Nanobody substitutions against an Algoriphagus PIN domain-containing protein

The nanobody covers a mostly helical surface on a PIN domain-containing protein from Algoriphagus. Phenylalanines and leucines form a nonpolar patch there, accompanied by lysines and a helical stretch rich in acidic residues. All structures and outcomes described here are predictions from a structural model, plausible but not verified by measurement.

Target sequence: MASSYFLDSDVILDFLLKRLPFNIGAKQIFQLSFNHRVKIFVSSLAITNVHYICTKAVGKEESLLLLEELADLVKILSVGEKEIFSAMKSGFPDFEDAIQHFTALQDSQIEGIITRNTADFRKSKLPIYSPESFLALFK

Starting nanobody sequence: QVQLVESGGGLVQAGGSLRLSCAASGIISDIYMLAWYRQDPGKQRALVARIRRNGSIKYDDSVKGRFTISRDNAKNTVHLQMNSLKPEDTAVYYCNALLFFDLEFYWGQGTQVTVSS

Here is the predicted structure of the unmutated complex.
Amino acid sequence: MASSYFLDSDVILDFLLKRLPFNIGAKQIFQLSFNHRVKIFVSSLAITNVHYICTKAVGKEESLLLLEELADLVKILSVGEKEIFSAMKSGFPDFEDAIQHFTALQDSQIEGIITRNTADFRKSKLPIYSPESFLALFK
Amino acid sequence: QVQLVESGGGLVQAGGSLRLSCAASGIISDIYMLAWYRQDPGKQRALVARIRRNGSIKYDDSVKGRFTISRDNAKNTVHLQMNSLKPEDTAVYYCNALLFFDLEFYWGQGTQVTVSS
């Protein structure tokens, strides 16, 4: 029974754009998913943001190819009206992080959120892990 | 070091068949995406067919129903069965691999396919 975690879009970008030193931990998280050690969830908003940023870096065709492979390693949760309105009322310091939080709450089996920006999630009702603290769970 | 070596090209009459093969060496981990591209003189390489690690396949519209891509993960090979060949299929064909965890694309040196009328 693989445990379930929600992954912030910045960690996806750390991997896909090879952003040192953060790409090392990000790669290991996706390798855990590839090996069925963990179930990784992301928001549909994160997918659109990742496509936008990756397209600027590597081009449109290459970005879509990378996203197709990523989609096999993650489960995508839809961002809907409920998540948007909850985020608007939340008092989170960052609106996009609030959306990510409320999207993660859609599935009660999600045990935590993985992000480099742990302080931005200080209001979260879910456990918050840095990539490093998350990977320590699997040592 | 990853190397891709194509084989199976050559001269064939229109209506005939060829089978291209690409052998990958130097791979330590899984290949996530394997593809065939072609290059016409003076143009950029264009996708002919690709097969993802999960088995999903995409073909260029001009080859659908005539070409079949397949992969053998145990041998790290990819094949392109080219049936009902036409003179416009004449090109240099390149094997391509994306190793997802490396985030690197690798290319072969190409194999010539010539279809005479």

Residues are numbered sequentially along each chain, without an antibody numbering scheme. Every substitution is in the binder and is made on the reference, meaning the best design so far, which at first is the starting nanobody.

The first design carries p.Phe101Pro in CDR3, where the phenylalanine lies against target Phe15, Lys27, Phe30, Gln31, Phe34 and Leu73. The predicted grip on the target loosens greatly. Proline keeps only the contact with target Gln31, and the binder shifts position. Both the lost ring and proline's constraint on the backbone probably contribute.

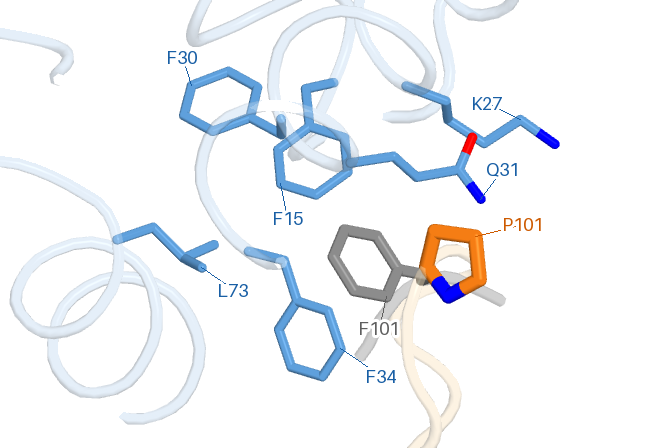
The p.Phe101Pro site, with the old side chain in gray, the new one in orange, and target Phe15, Lys27, Phe30, Gln31, Phe34 and Leu73 in blue. These views use one predicted model apiece and draw its polar contacts as dashes; the text goes by what most predictions agree on, which may be fewer bonds.

Next door, p.Asp102Glu lengthens a CDR3 aspartate that only grazes target Lys18. Relative to the reference, it is predicted to benefit binding, and this design becomes the reference. Glu102 forms a salt bridge with target Lys27, which also gains a hydrogen bond to the backbone of binder Phe101. Elsewhere, binder Tyr32 meets target Glu69 and binder Tyr37 hydrogen-bonds to target Glu61, while binder Met33 loses its contacts. The extra methylene probably lets the carboxylate reach a lysine that aspartate cannot.

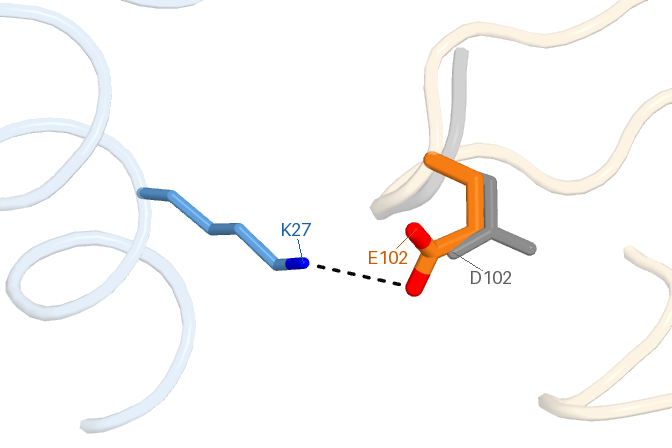
The p.Asp102Glu site with target Lys27.

In p.Leu98Arg, arginine replaces a CDR3 leucine that rests on target Leu66. The computed binding outcome is a large loss. The binder can no longer be placed reliably on the target, so new contacts cannot be described. A long, charged side chain may fit poorly where leucine meets leucine.

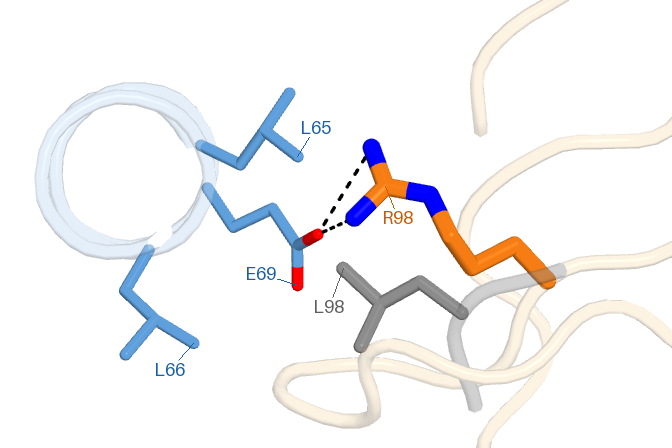
The p.Leu98Arg site with target Leu65, Leu66 and Glu69.

The substitution p.Glu104Arg reverses the charge of a CDR3 residue that forms a salt bridge with target Lys18. Predicted affinity falls. Arginine finds no lasting partner, and binder Tyr32 and Tyr37 lose interactions as binder Ile31 and Met33 gain some. A bulky cation near the lysine may disturb the fit, but these wider changes make it hard to blame the lost salt bridge alone.

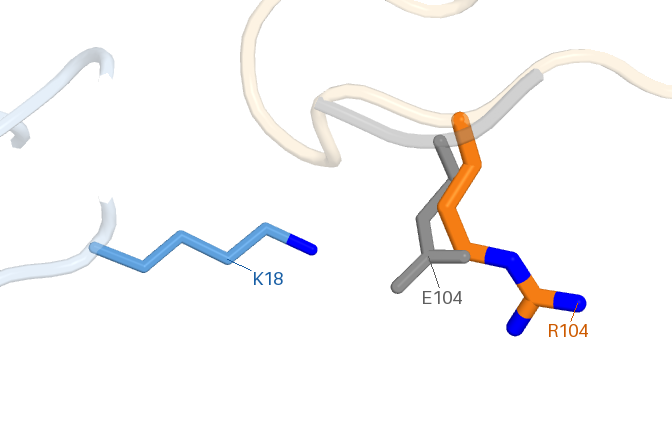
The p.Glu104Arg site with target Lys18.

In CDR1, p.Tyr32Ala removes a ring from a residue touching target Phe34 and Glu69. The modelled grip tightens, and the substitution joins p.Asp102Glu in the reference. Alanine still touches target Glu69, no new contact appears, and binder Phe101 loses contact with target Phe15. The contacts do not explain the gain, although relief of crowding is one possibility.

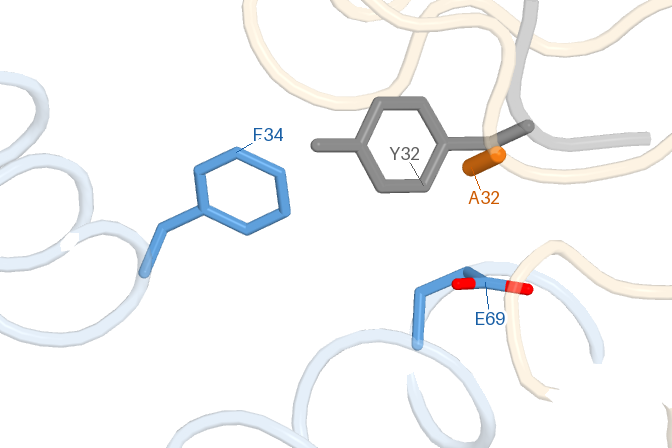
The p.Tyr32Ala site with target Phe34 and Glu69.

With p.Phe101Leu, an aliphatic side chain replaces the CDR3 phenylalanine, which now contacts target Lys27, Phe30, Gln31, Phe34 and Leu73. The change is predicted to be detrimental to binding. Leucine reaches only target Phe30 and Phe34, and the binder's framework residue Tyr37 separates from target Glu61. Nonpolar character alone seems insufficient to cover the surface spanned by the ring.

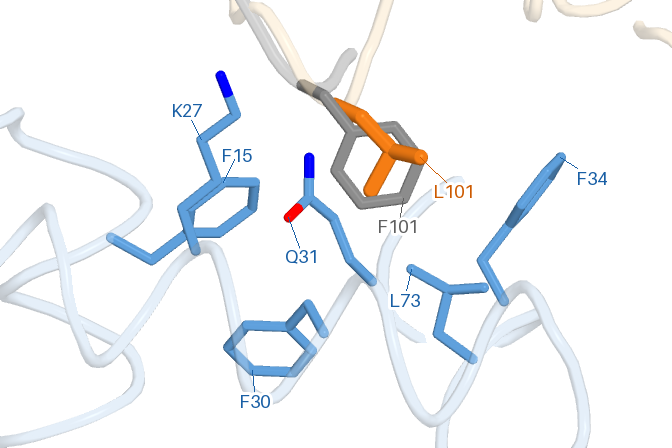
The p.Phe101Leu site with target Phe15, Lys27, Phe30, Gln31, Phe34 and Leu73.

In CDR2, p.Arg52Pro replaces an arginine that forms salt bridges with target Glu69 and Asp72, lies along target Glu68 and hydrogen-bonds to its backbone. Compared with the reference, the predicted outcome is a large loss of binding. Proline merely brushes target Glu69, and CDR3 loses polar links to target Lys27 and Lys18. The likely cause is the removal of a positive charge from an acidic cluster, perhaps compounded by backbone strain.

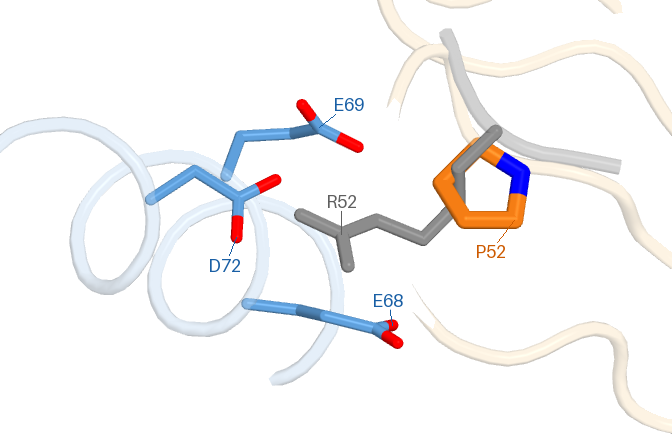
The p.Arg52Pro site with target Glu68, Glu69 and Asp72.

The p.Phe101Ile design puts a beta-branched side chain in place of the CDR3 ring that touches target Lys27, Phe30, Gln31, Phe34 and Leu73. Its computed affinity drops. Isoleucine retains these neighbors except Leu73, but its backbone no longer hydrogen-bonds to target Lys27. Target Glu61 also trades binder Tyr37 for a salt bridge with binder Lys58. Isoleucine probably lacks the reach to fill the site.

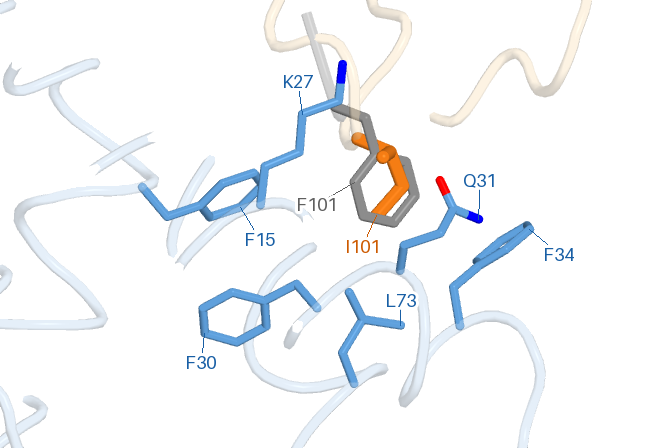
The p.Phe101Ile site with target Phe15, Lys27, Phe30, Gln31, Phe34 and Leu73.

At the same position, p.Phe101Ser offers a small polar side chain to the ring's partners, among them target Phe30, Phe34 and Leu73. The predicted grip loosens sharply, and no dependable binding arrangement emerges. Serine presumably supplies too little nonpolar surface to seat the loop.

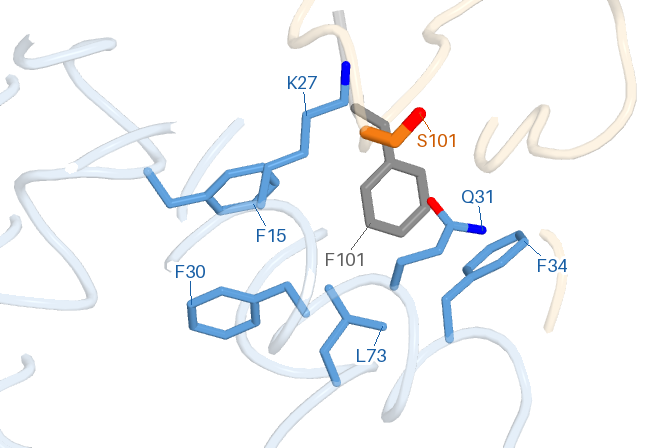
The p.Phe101Ser site with target Phe15, Lys27, Phe30, Gln31, Phe34 and Leu73.

The substitution p.Arg52Gly removes the CDR2 side chain that engages target Glu68, Glu69 and Asp72. It is expected to weaken binding relative to the reference. Glycine makes no persistent contact, and the hydrogen bond between binder Phe101 and target Lys27 disappears. Glycine and proline both forfeit the salt bridges, so the smaller penalty here suggests that proline has an additional conformational cost.

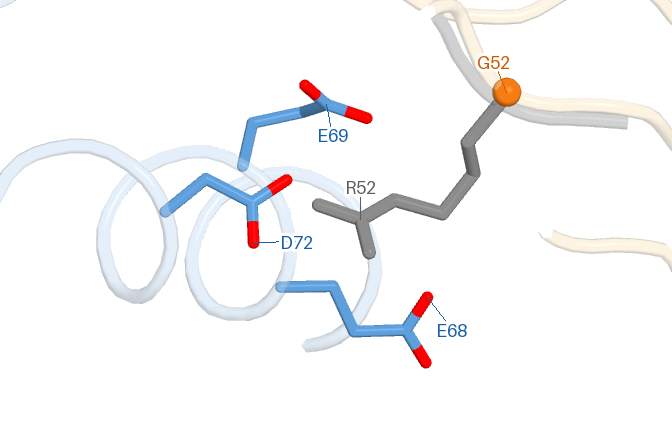
The p.Arg52Gly site with target Glu68, Glu69 and Asp72.

Back in CDR3, p.Phe101Val puts a short, branched side chain where the ring spans target Lys27, Phe30, Gln31, Phe34 and Leu73. The modelled binding outcome is a large loss. Valine touches only target Gln31 and Phe34, while binder Tyr37 leaves target Glu61 and binder Leu98 leaves target Leu66. It fares worse than leucine or isoleucine, which both still reach target Phe30, suggesting that size matters here.

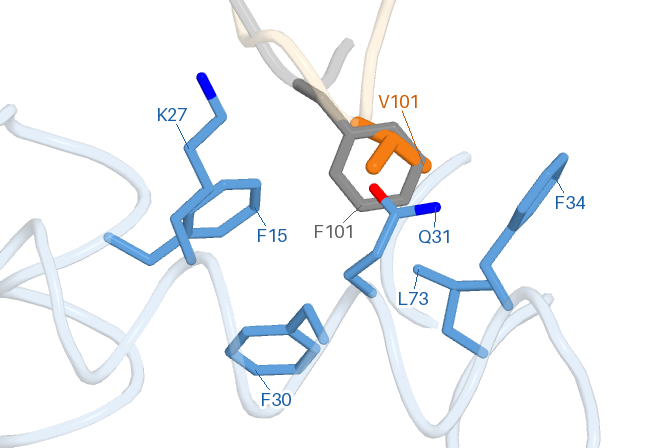
The p.Phe101Val site with target Phe15, Lys27, Phe30, Gln31, Phe34 and Leu73.

Through p.Phe100Gly, the binder sheds the adjacent CDR3 ring, which sits among target Phe15, Leu16, Leu66, Glu69, Leu70 and Leu73. Predicted affinity falls steeply. Glycine holds no stable contact, and new salt bridges from binder Arg52 and Lys58 to target Glu68 and Glu61 do not compensate. The change probably empties a hydrophobic pocket and may also make the loop more flexible.

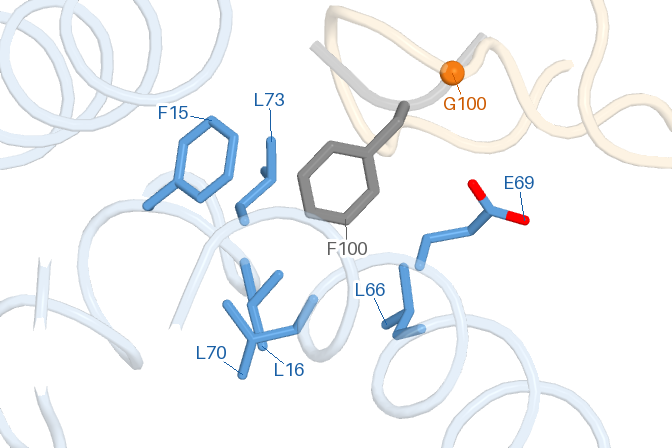
The p.Phe100Gly site with target Phe15, Leu16, Leu66, Glu69, Leu70 and Leu73.

The p.Leu103Val design shortens a CDR3 side chain in contact with target Phe15, Leu16 and Lys18. Its computed grip tightens, and it becomes the reference, retaining p.Tyr32Ala and p.Asp102Glu. Valine keeps those partners, adds target Leu66 and forms a backbone hydrogen bond to target Lys18, although binder Phe101 loses its hydrogen bond to target Lys27. The compact side chain may let this part of the loop settle closer to the target.

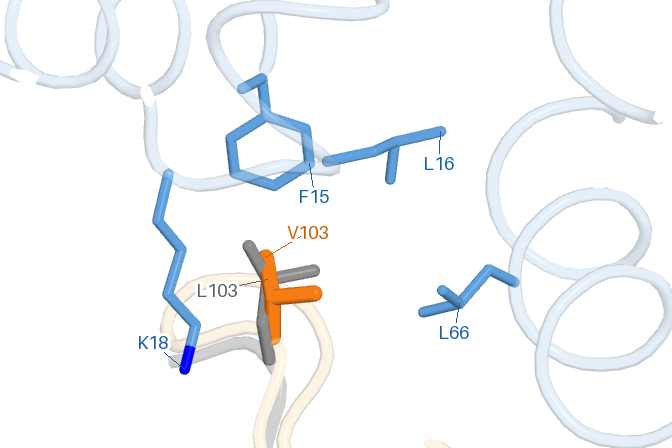
The p.Leu103Val site with target Phe15, Leu16, Lys18 and Leu66.

Further along CDR3, p.Phe105Tyr adds a hydroxyl to a ring lying against target Glu62, Leu65 and Leu66. It is predicted to be detrimental to binding. Tyrosine hydrogen-bonds to target Glu62 but leaves both leucines, and the links from binder Tyr37 to target Glu61 and binder Glu104 to target Lys18 break. Satisfying the hydroxyl may draw the ring away from more valuable nonpolar contacts.

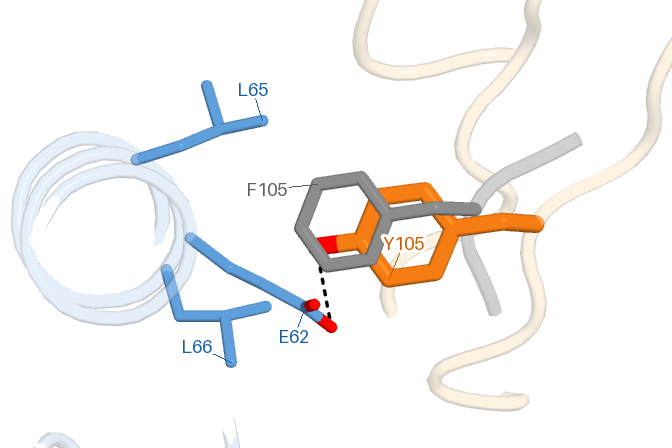
The p.Phe105Tyr site with target Glu62, Leu65 and Leu66.

In CDR2, p.Arg53Lys exchanges an arginine that leans on target Phe34 for another long, positive residue. The predicted binding outcome is a wash, and the reference keeps arginine. Lysine only skims target Phe34, and binder Phe101 loses contact with target Lys27. The arginine's contact therefore seems to contribute little.

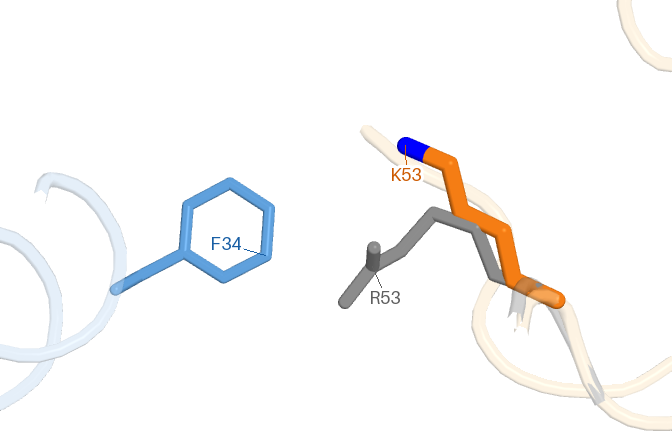
The p.Arg53Lys site with target Phe34.

The substitution p.Glu104Lys replaces the CDR3 glutamate paired with target Lys18. Modelled affinity holds about steady, and the reference is unchanged. The new lysine makes only glancing contact with target Lys18, while binder Glu102 gains a backbone hydrogen bond to that residue and gives up its salt bridge with target Lys27. The salt bridge from binder position 104 thus appears dispensable in this setting. The earlier loss with arginine could reflect either its different side chain or the different reference.

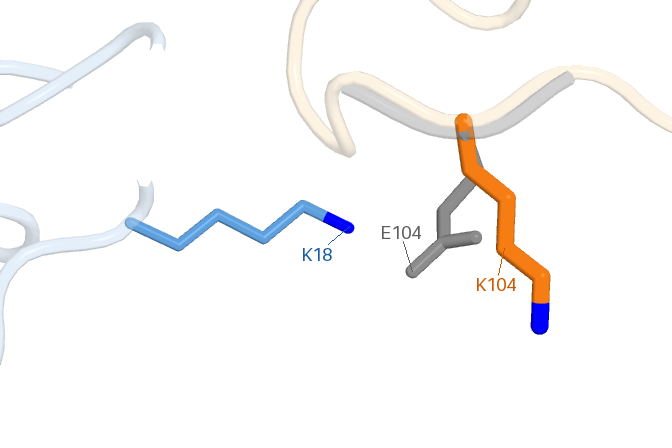
The p.Glu104Lys site with target Lys18.

The substitution p.Phe101Ile is also made on the reference containing Val103, where the ring touches target Lys27, Phe30, Gln31, Phe34 and Leu73. The predicted grip loosens. Isoleucine again keeps all but Leu73, while binder Asp30 gains contact with target Phe34 and binder Tyr37 sits less closely against target Glu61. The repeated result supports the inference that the ring's reach matters in both backgrounds.

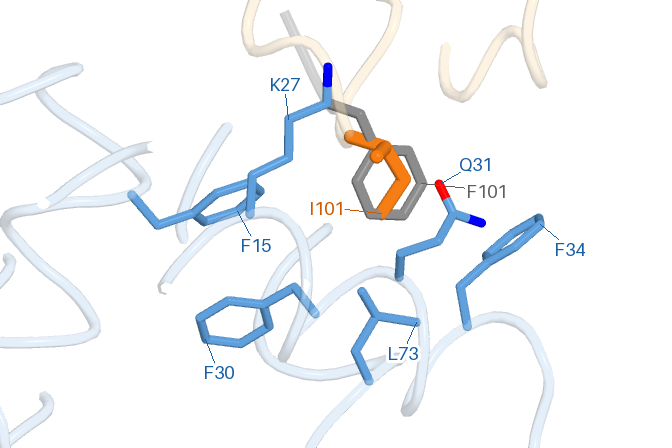
The p.Phe101Ile site with target Phe15, Lys27, Phe30, Gln31, Phe34 and Leu73.

The best design overall combines p.Tyr32Ala, p.Asp102Glu and p.Leu103Val. It is predicted to bind far better than the starting nanobody, and its interface is modelled with confidence.

Final nanobody sequence: QVQLVESGGGLVQAGGSLRLSCAASGIISDIAMLAWYRQDPGKQRALVARIRRNGSIKYDDSVKGRFTISRDNAKNTVHLQMNSLKPEDTAVYYCNALLFFEVEFYWGQGTQVTVSS

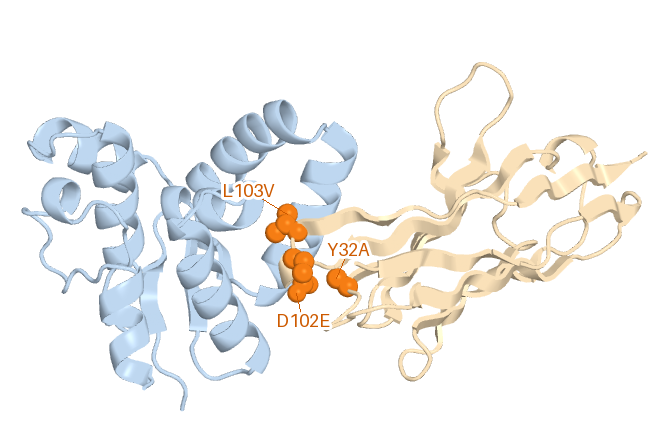
The whole final complex, with the target in pale blue, the binder in pale orange and the side chains that differ from the start as orange spheres.

The predictions favor a binder that covers this target's nonpolar patch with large aromatic side chains from CDR3. Binder Phe100 sits among target Phe15, Leu16, Leu66, Leu70 and Leu73, and binder Phe101 spans target Phe30, Phe34 and Leu73 better than any replacement tried. Around them, the favored binder residues are leucine at 98, a compact valine at 103 and phenylalanine at 105, with a small alanine at 32 in CDR1.

Among charged residues, the predictions favor binder Arg52 against target Glu68, Glu69 and Asp72, and a glutamate at binder position 102 long enough to reach target Lys27. Binder positions 53 and 104 tolerate lysine without benefit. The changes to avoid are shrinking the aromatic anchors, removing Arg52, placing proline at 52 or 101, introducing arginine at 98 or 104, and adding a hydroxyl at 105.